# Side-chain changes in a minibinder against Escherichia coli YchJ

The surface we are looking at belongs to YchJ, a UPF0225 protein from Escherichia coli. It is a patch where helices meet strands, with aromatic and aliphatic side chains lying among several acidic ones. A 93-residue minibinder covered it, mainly with its third and fifth helices. Plausible as they may seem, all the structures and binding effects here were computed, not measured.

The target sequence: MSQLCPCGSAVEYSLCCHPYVSGEKVAPDPEHLMRSRYCAFVMKDADYLIKTWHPSCGAAALRAELIAGFAHTEWLGLTVFEHCWQDVDNIGFVSFVARFTEGGKTGAIIERSRFLKENGQWYYIDGTRPQFGRNDPCPCGSGKKFKKCCGQ

The starting binder: QDELDVDLDELSDPEVRREYIRYNLGIDPDNATPEDREHMRMFYRLFNFFRRAARRRGGGQTLREFLEENPFLYWLFLALLRAIRRYLRRRRQ

A model of the two together, with the target as the first chain:
Amino acid sequence: MSQLCPCGSAVEYSLCCHPYVSGEKVAPDPEHLMRSRYCAFVMKDADYLIKTWHPSCGAAALRAELIAGFAHTEWLGLTVFEHCWQDVDNIGFVSFVARFTEGGKTGAIIERSRFLKENGQWYYIDGTRPQFGRNDPCPCGSGKKFKKCCGQ
Amino acid sequence: QDELDVDLDELSDPEVRREYIRYNLGIDPDNATPEDREHMRMFYRLFNFFRRAARRRGGGQTLREFLEENPFLYWLFLALLRAIRRYLRRRRQ
Repeated sequence: MSQLCPCGSAVEYSLCCHPYVSGEKVAPDPEHLMRSRYCAFVMKDADYLIKTWHPSCGAAALRAELIAGFAHTEWLGLTVFEHCWQDVDNIGFVSFVARFTEGGKTGAIIERSRFLKENGQWYYIDGTRPQFGRNDPCPCGSGKKFKKCCGQ
Repeated sequence: QDELDVDLDELSDPEVRREYIRYNLGIDPDNATPEDREHMRMFYRLFNFFRRAARRRGGGQTLREFLEENPFLYWLFLALLRAIRRYLRRRRQ
């Protein structure tokens, strides 16, 4: 049975993010890393999340907490709407909307995430909140205004 | 944000943290069972992780200010805190 990748690429999971989550391949850039980390949340893979978090963040100390925390969020989709990186740079950015339900209520994480490259490998570090005007098109691609979609 | 119904900046005070644990986790720190102490440690690891993240960003930013500027980490903090609360609730039934 083939399933499309949860990351929203429209490619089968086995050909998209699974090679990264399984450890077969290393994500080659911040966008592939972001998409694979989203899939790790969907698949509840704490070890992949910790492995791809920058070591300075100390996420390994939260392994038990991450495992305990996965069960209560259902992910609805990911939209990557901006990215900025170059091969020669050790820093990169990916902006996304990750939609979810929790306790029957929908929500969204909208972030411009920062990634650092060390020893040829990209890591998540932190992020900032992108700014949208209320009447801007929603970054999720719904066609609605931000205030009436993900900005609620 | 509703689940952060406590002033996060006050949690830097050990006495405020003890009252938070008592009131919100239902654990008496002075009579904690070994299981209660494990859950207190989970809370402390969670809190310290995010406090250290805020300190690394620099500039005297409070934990609340840091989380408000970091949407994924904010969501994560709330998700992990809710998981600890749910576990404690089930154990007591």

At the start, the binder's helix 3 laid F49 against target W53 and L62 and paired R45 with target E65. Helix 5 set P71, F72 and W75 against the target's strands and L80 against a target helix. Each step mutated the binder and was compared with the reference, meaning the best design up to that point.

1. Per the model, D36E/L73F probably left recognition of the target intact, and the reference stayed. Binder position 36 made no lasting contact with either side chain. L73 had only grazed target W53, E111 and Y124, whereas phenylalanine rested against W53, Y124 and D126. That extra packing brought no evident benefit.

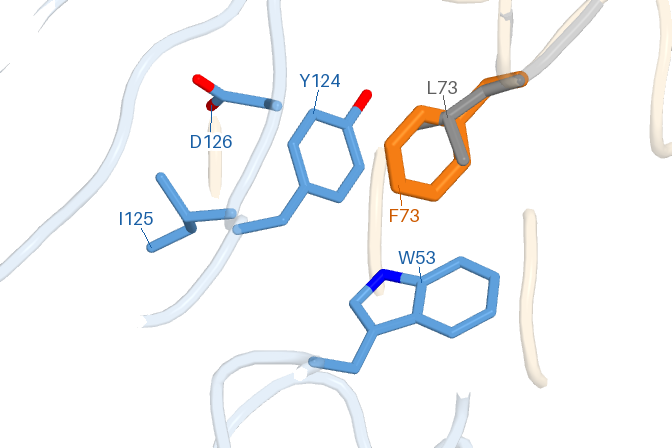
L73F beside target W53, Y124 and D126, with the old side chain in gray, the new one in orange and target residues in blue. Throughout, dashed lines are the polar contacts of just the one model drawn; the description keeps to bonds found in a majority of the models.

2. When N70T was introduced, the predicted verdict for binding was no change, so it was not kept. This binder loop residue gave up a hydrogen bond to the backbone of target G127 and merely brushed G127 and E111. The bond appeared dispensable.

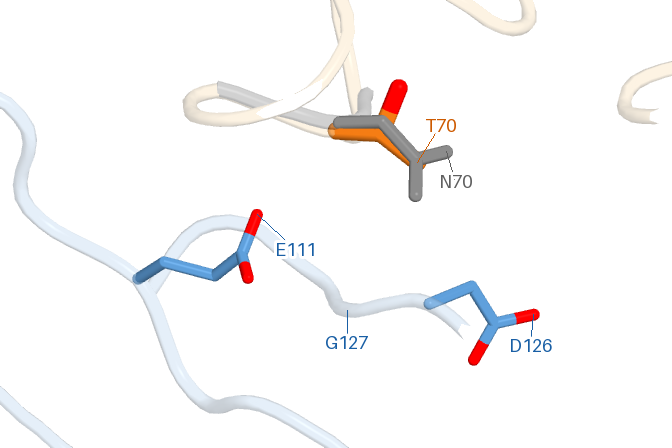
N70T with target E111, D126 and G127.

3. In the case of R57Y/E69N/P71R/L73H, predicted affinity decreased sharply. Binder P71 had fitted against target I110, E111, T128 and R129; arginine instead met I109 and brought its positive charge close to R129. Binder Y57 traded a salt bridge with target D126 for a hydrogen bond and packing, N69 lost the backbone bond to target R129, and H73 found no stable partner. Repulsion and lost packing may both have contributed, but no single mutation could be blamed.

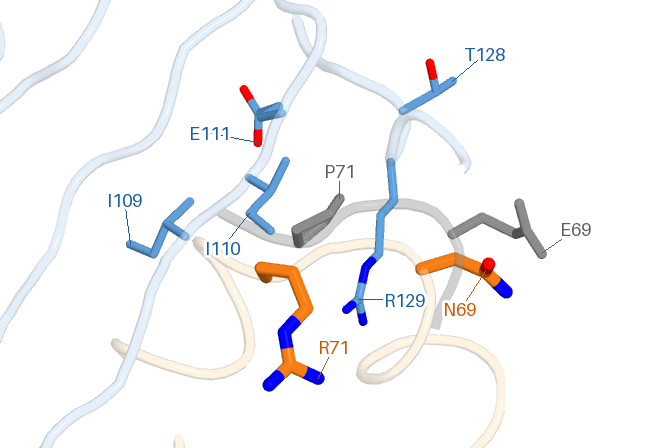
P71R and E69N with target I109, I110, E111, T128 and R129.

4. The R41E/M42L/E69S/W75S variant received a computed verdict of beneficial and became the reference. Binder L42 reached target A64 as well as E65, while E41 just skimmed E65. S69 lost the backbone bond to target R129. Binder W75 had touched target F41, T73, W75, F100 and I109, of which serine retained only I109. With so much contact lost, the structure did not readily explain the gain, and a helpful mutation could have masked a harmful one.

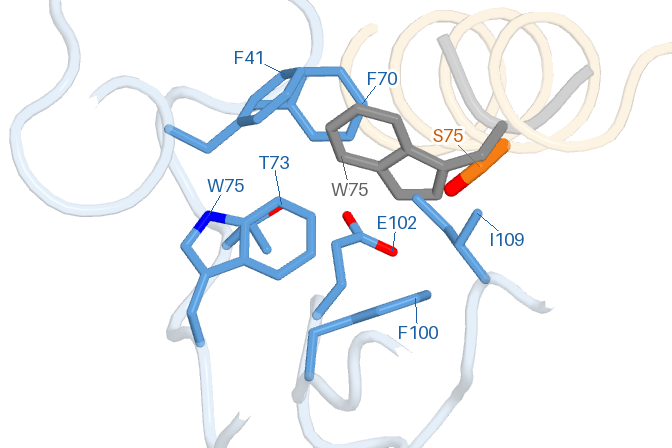
Binder W75S with target F41, T73, W75, F100 and I109.

5. The predicted binding outcome for E38K/F72M/L73M/S75W, against the new reference, was a large loss. Binder W75 regained its old contacts, M73 met target W53, and K38 stayed clear of the target. M72 kept target F41 and the backbone bond to E111 and added I109, but lost the ring's contacts with W53, L66 and F70. That loss was one possible cause; in any event, restoring tryptophan did not rescue this combination.

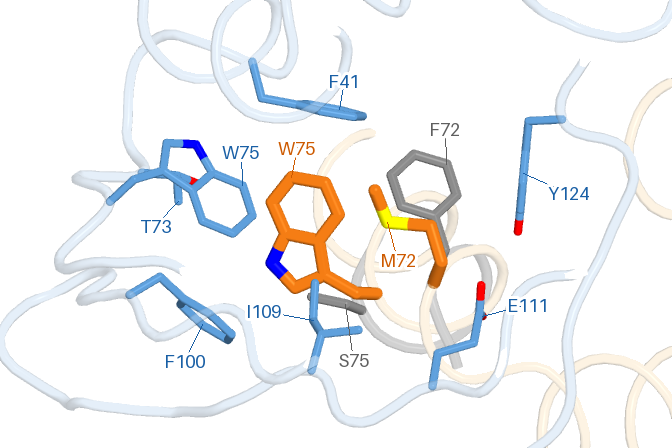
F72M and S75W with target F41, W75, F100, I109 and E111.

6. With S69H, the binder was expected to hold the target less avidly, so serine stayed. Both side chains, on binder helix 4, made only glancing contact with target G127 and T128. Elsewhere, binder F49 came away from target C57, but the local contacts offered no explanation.

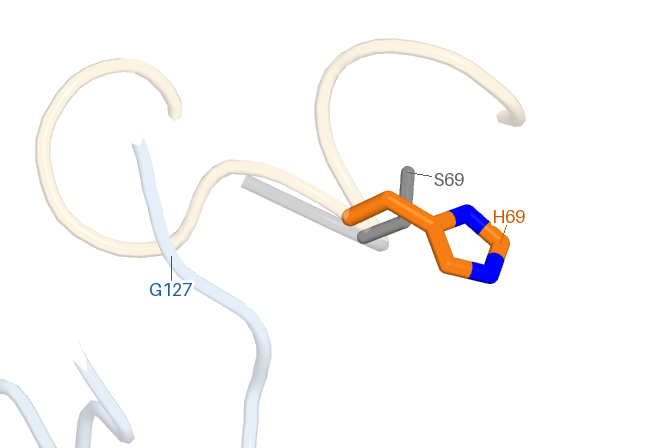
S69H beside target G127.

7. Per the model, L80F probably impaired recognition of the target severely. Binder L80 had nestled against E65, A68 and G69 on a target helix, whereas phenylalanine scarcely reached G69. Alanine and glycine let helices approach closely, and the rigid ring was probably too bulky for that spacing.

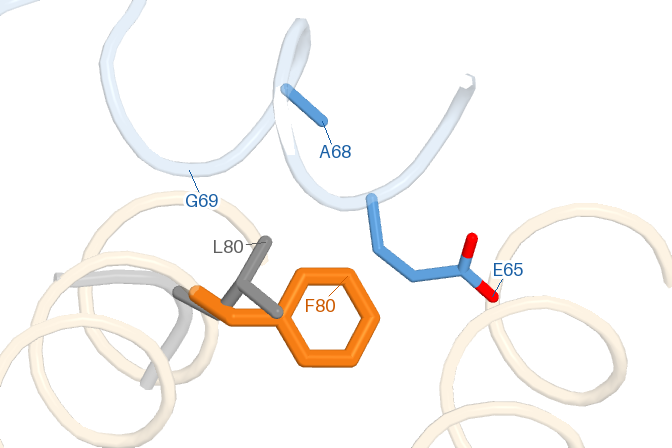
L80F with target E65, A68 and G69.

8. When L42M/S75W was introduced, the modelled verdict was improvement, and this became the reference. Both mutations restored starting residues, leaving E41 and S69 in place. Binder M42 kept target E65 and exchanged A64 for A68. Where serine had met only target I109, tryptophan also covered target G69, F70, T73, W75 and F100. Burying that largely hydrophobic patch was a likely benefit, although its share could not be separated from the methionine's.

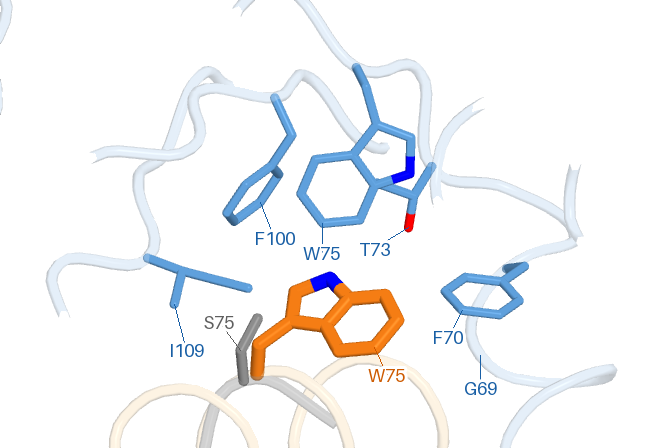
Binder S75W with target G69, F70, T73, W75, F100 and I109.

9. In the case of S69E/F72Q/Y74R/R82K, computed affinity stayed put, and so did the reference. Binder Q72 gave up packing with target F41 and W53, but kept the backbone bond to E111 and added hydrogen bonds to E111 and Y124, which perhaps compensated. Binder K82 preserved the salt bridge to target E102, E69 remained marginal, and position 74 stayed out of contact.

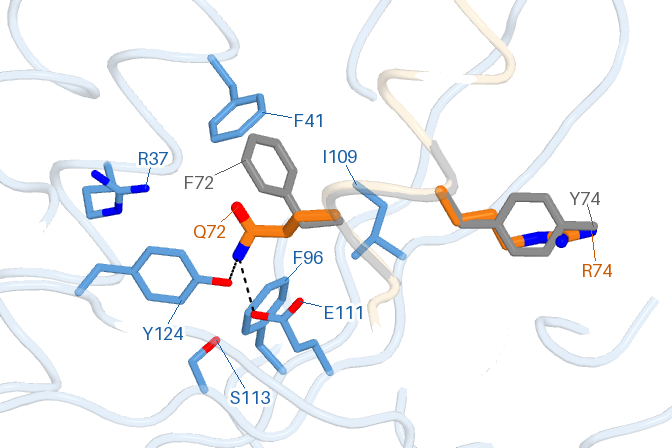
F72Q and Y74R with target F41, I109, E111 and Y124.

10. The R86K variant received a predicted verdict of strongly detrimental. Lysine still lay against target H72 but lost the salt bridge to target E102, and binder W75 and A79 both came away from target G69. The charge was unchanged, so arginine's longer reach and broader hydrogen-bonding group probably mattered here.

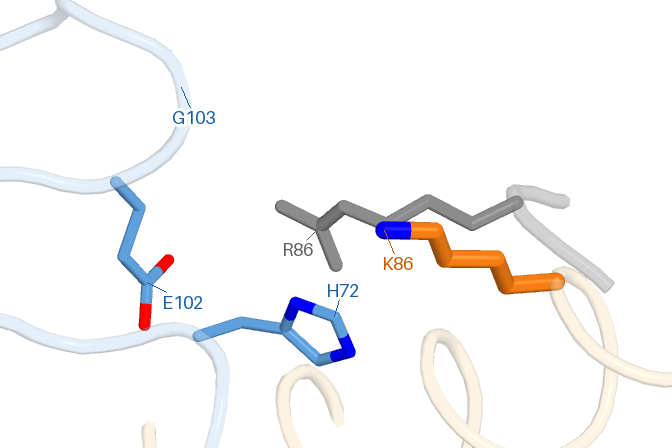
R86K with target H72, E102 and G103.

11. The computed binding outcome for N48D, relative to the reference, was a gain, and the mutation was carried forward. Neither residue at this helix 3 position held a contact with the target. Elsewhere, binder M42 gained target A64, F72 gained target L66, and W75 formed a hydrogen bond to target T73, while L80 and R86 lost packing with target A68 and H72, respectively. The effect was presumably indirect, and the contacts did not establish its cause.

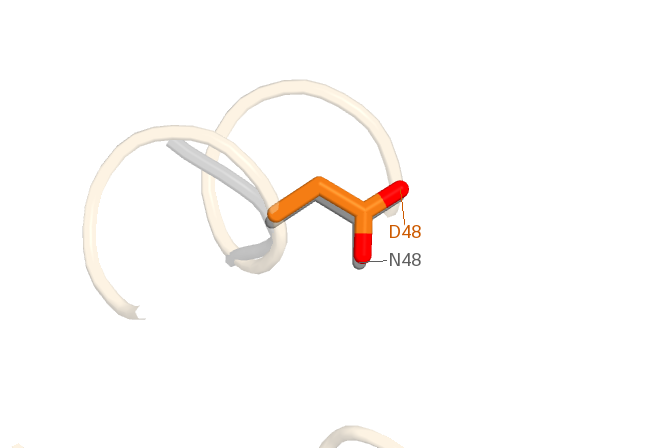
N48D, with no target residue near enough to be drawn.

12. With E41D, the binder was expected to hold the target much as before, and glutamate stayed. Both acids only skirted target E65, so shortening the side chain had little to disturb.

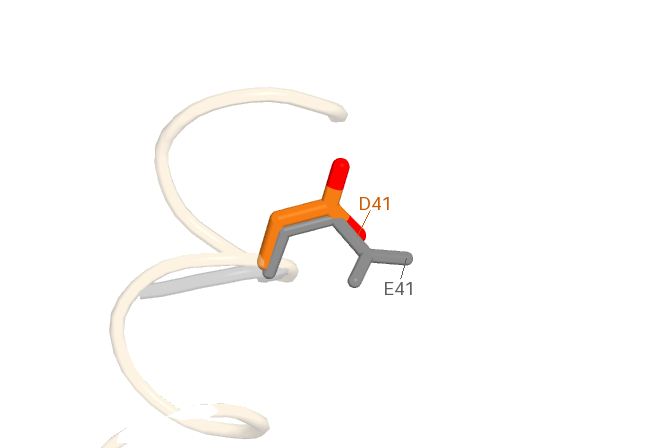
E41D, with no target residue within drawing range.

13. Per the model, G60P probably left recognition intact, and the reference stood. Neither residue engaged the target. Proline restricts a backbone far more than glycine does, but this binder loop apparently accommodated it.

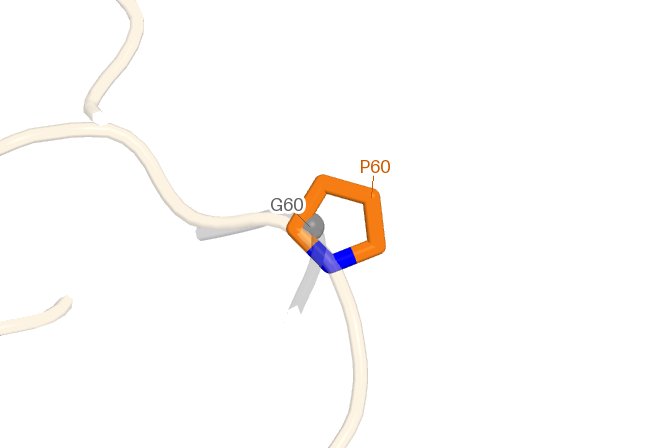
G60P, with no target residue close enough to appear.

14. When R45K was introduced, the predicted verdict was no change, and arginine stayed. Lysine still leaned on target E65 but no longer formed the salt bridge. The same substitution had been costly at binder position 86, which suggested that these two salt bridges were of quite unequal value.

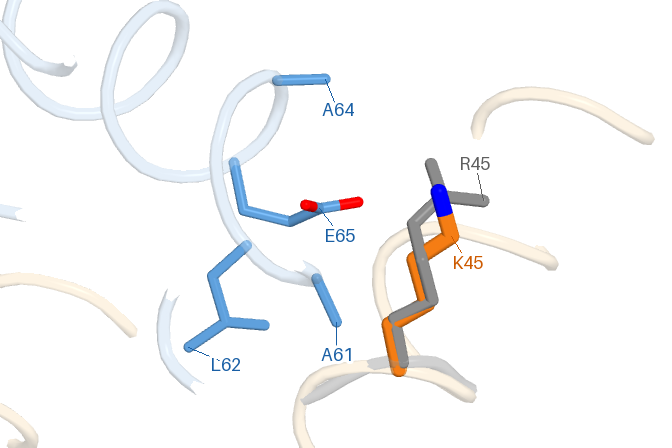
R45K with target A61, L62, A64 and E65.

15. In the case of E41W/M42K/L73I/R86S, modelled affinity fell steeply. Binder S86 lost the salt bridge to target E102, and K42 kept target E65 but lost A64. Binder I73 gained packing with target W53, while W41 remained peripheral. The broken bridge echoed step 10, though the other mutations could have added to the damage.

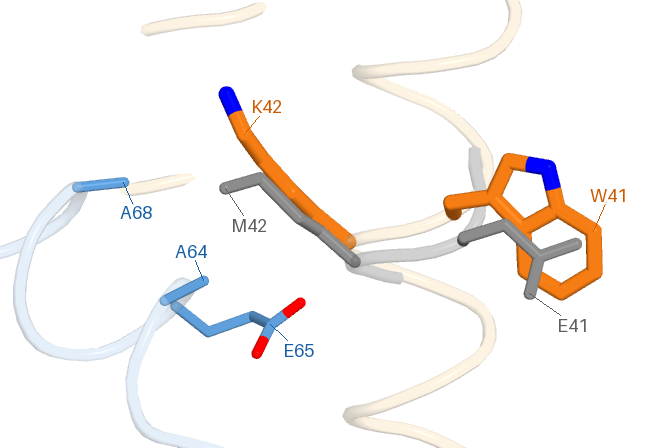
M42K and E41W with target A64, E65 and A68.

16. The F49Y/R56A/S69F/W75L variant received a computed verdict of detrimental. Binder Y49 hydrogen-bonded to the backbone of target C57 but left W53 and A59. Binder L75 picked up target E102 while losing G69, F70 and T73. A56 shed only faint contacts, and F69 gained a backbone bond to target G127. The new bonds seemingly failed to repay the lost aromatic packing, although no mutation was tested alone.

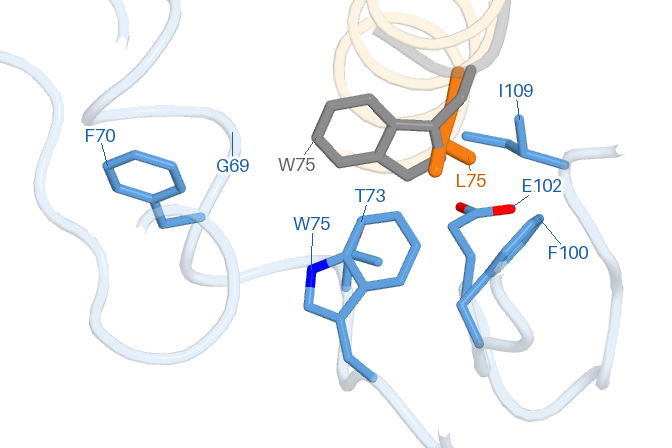
Binder W75L with target G69, F70, T73, W75, F100, E102 and I109.

The best design overall was the reference from step 11, predicted to bind far better than the start and modelled with a confident interface. It differed by R41E/N48D/E69S. None of these residues made a firm target contact, so direct contacts did not explain their advantage.

Its sequence: QDELDVDLDELSDPEVRREYIRYNLGIDPDNATPEDREHMEMFYRLFDFFRRAARRRGGGQTLREFLESNPFLYWLFLALLRAIRRYLRRRRQ

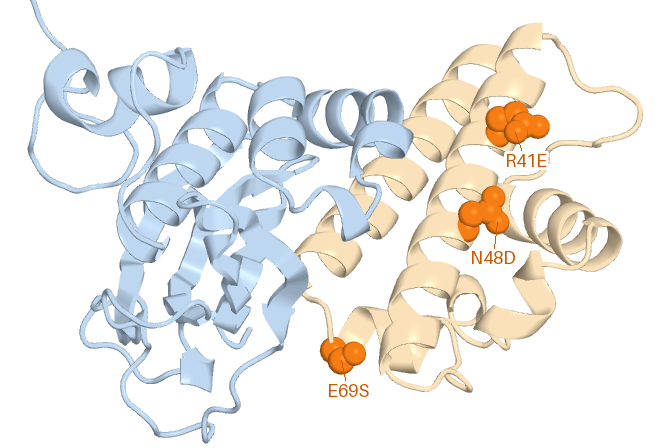
The final complex, with the target in pale blue, the binder in pale orange and the R41E, N48D and E69S side chains as orange spheres.

So what did this target want from a binder? The predictions favored a hydrophobic face on helix 5: P71 against target I110 and T128, F72 against target F41 and W53, tryptophan at 75 over the patch around target F100 and I109, and leucine at 80 beside the target helix. Glutamine at 72 and serine at 75 were each tolerated in one combination. On helix 3, the favored design placed the nonpolar M42, L46 and F49 along the surface formed by target E65, L62 and W53.

Around that core, the predictions favored basic side chains facing the target's acids, above all binder R86 at target E102. Binder R57 paired with target D126, and lysine could stand in at 45 and, within one combination, at 82. At the margins, the preferred design carried acids at binder positions 41 and 48 and serine at 69. The changes to avoid were phenylalanine at 80, histidine at 69, loss of arginine at 86 and, less certainly, a positive charge at 71 next to target R129.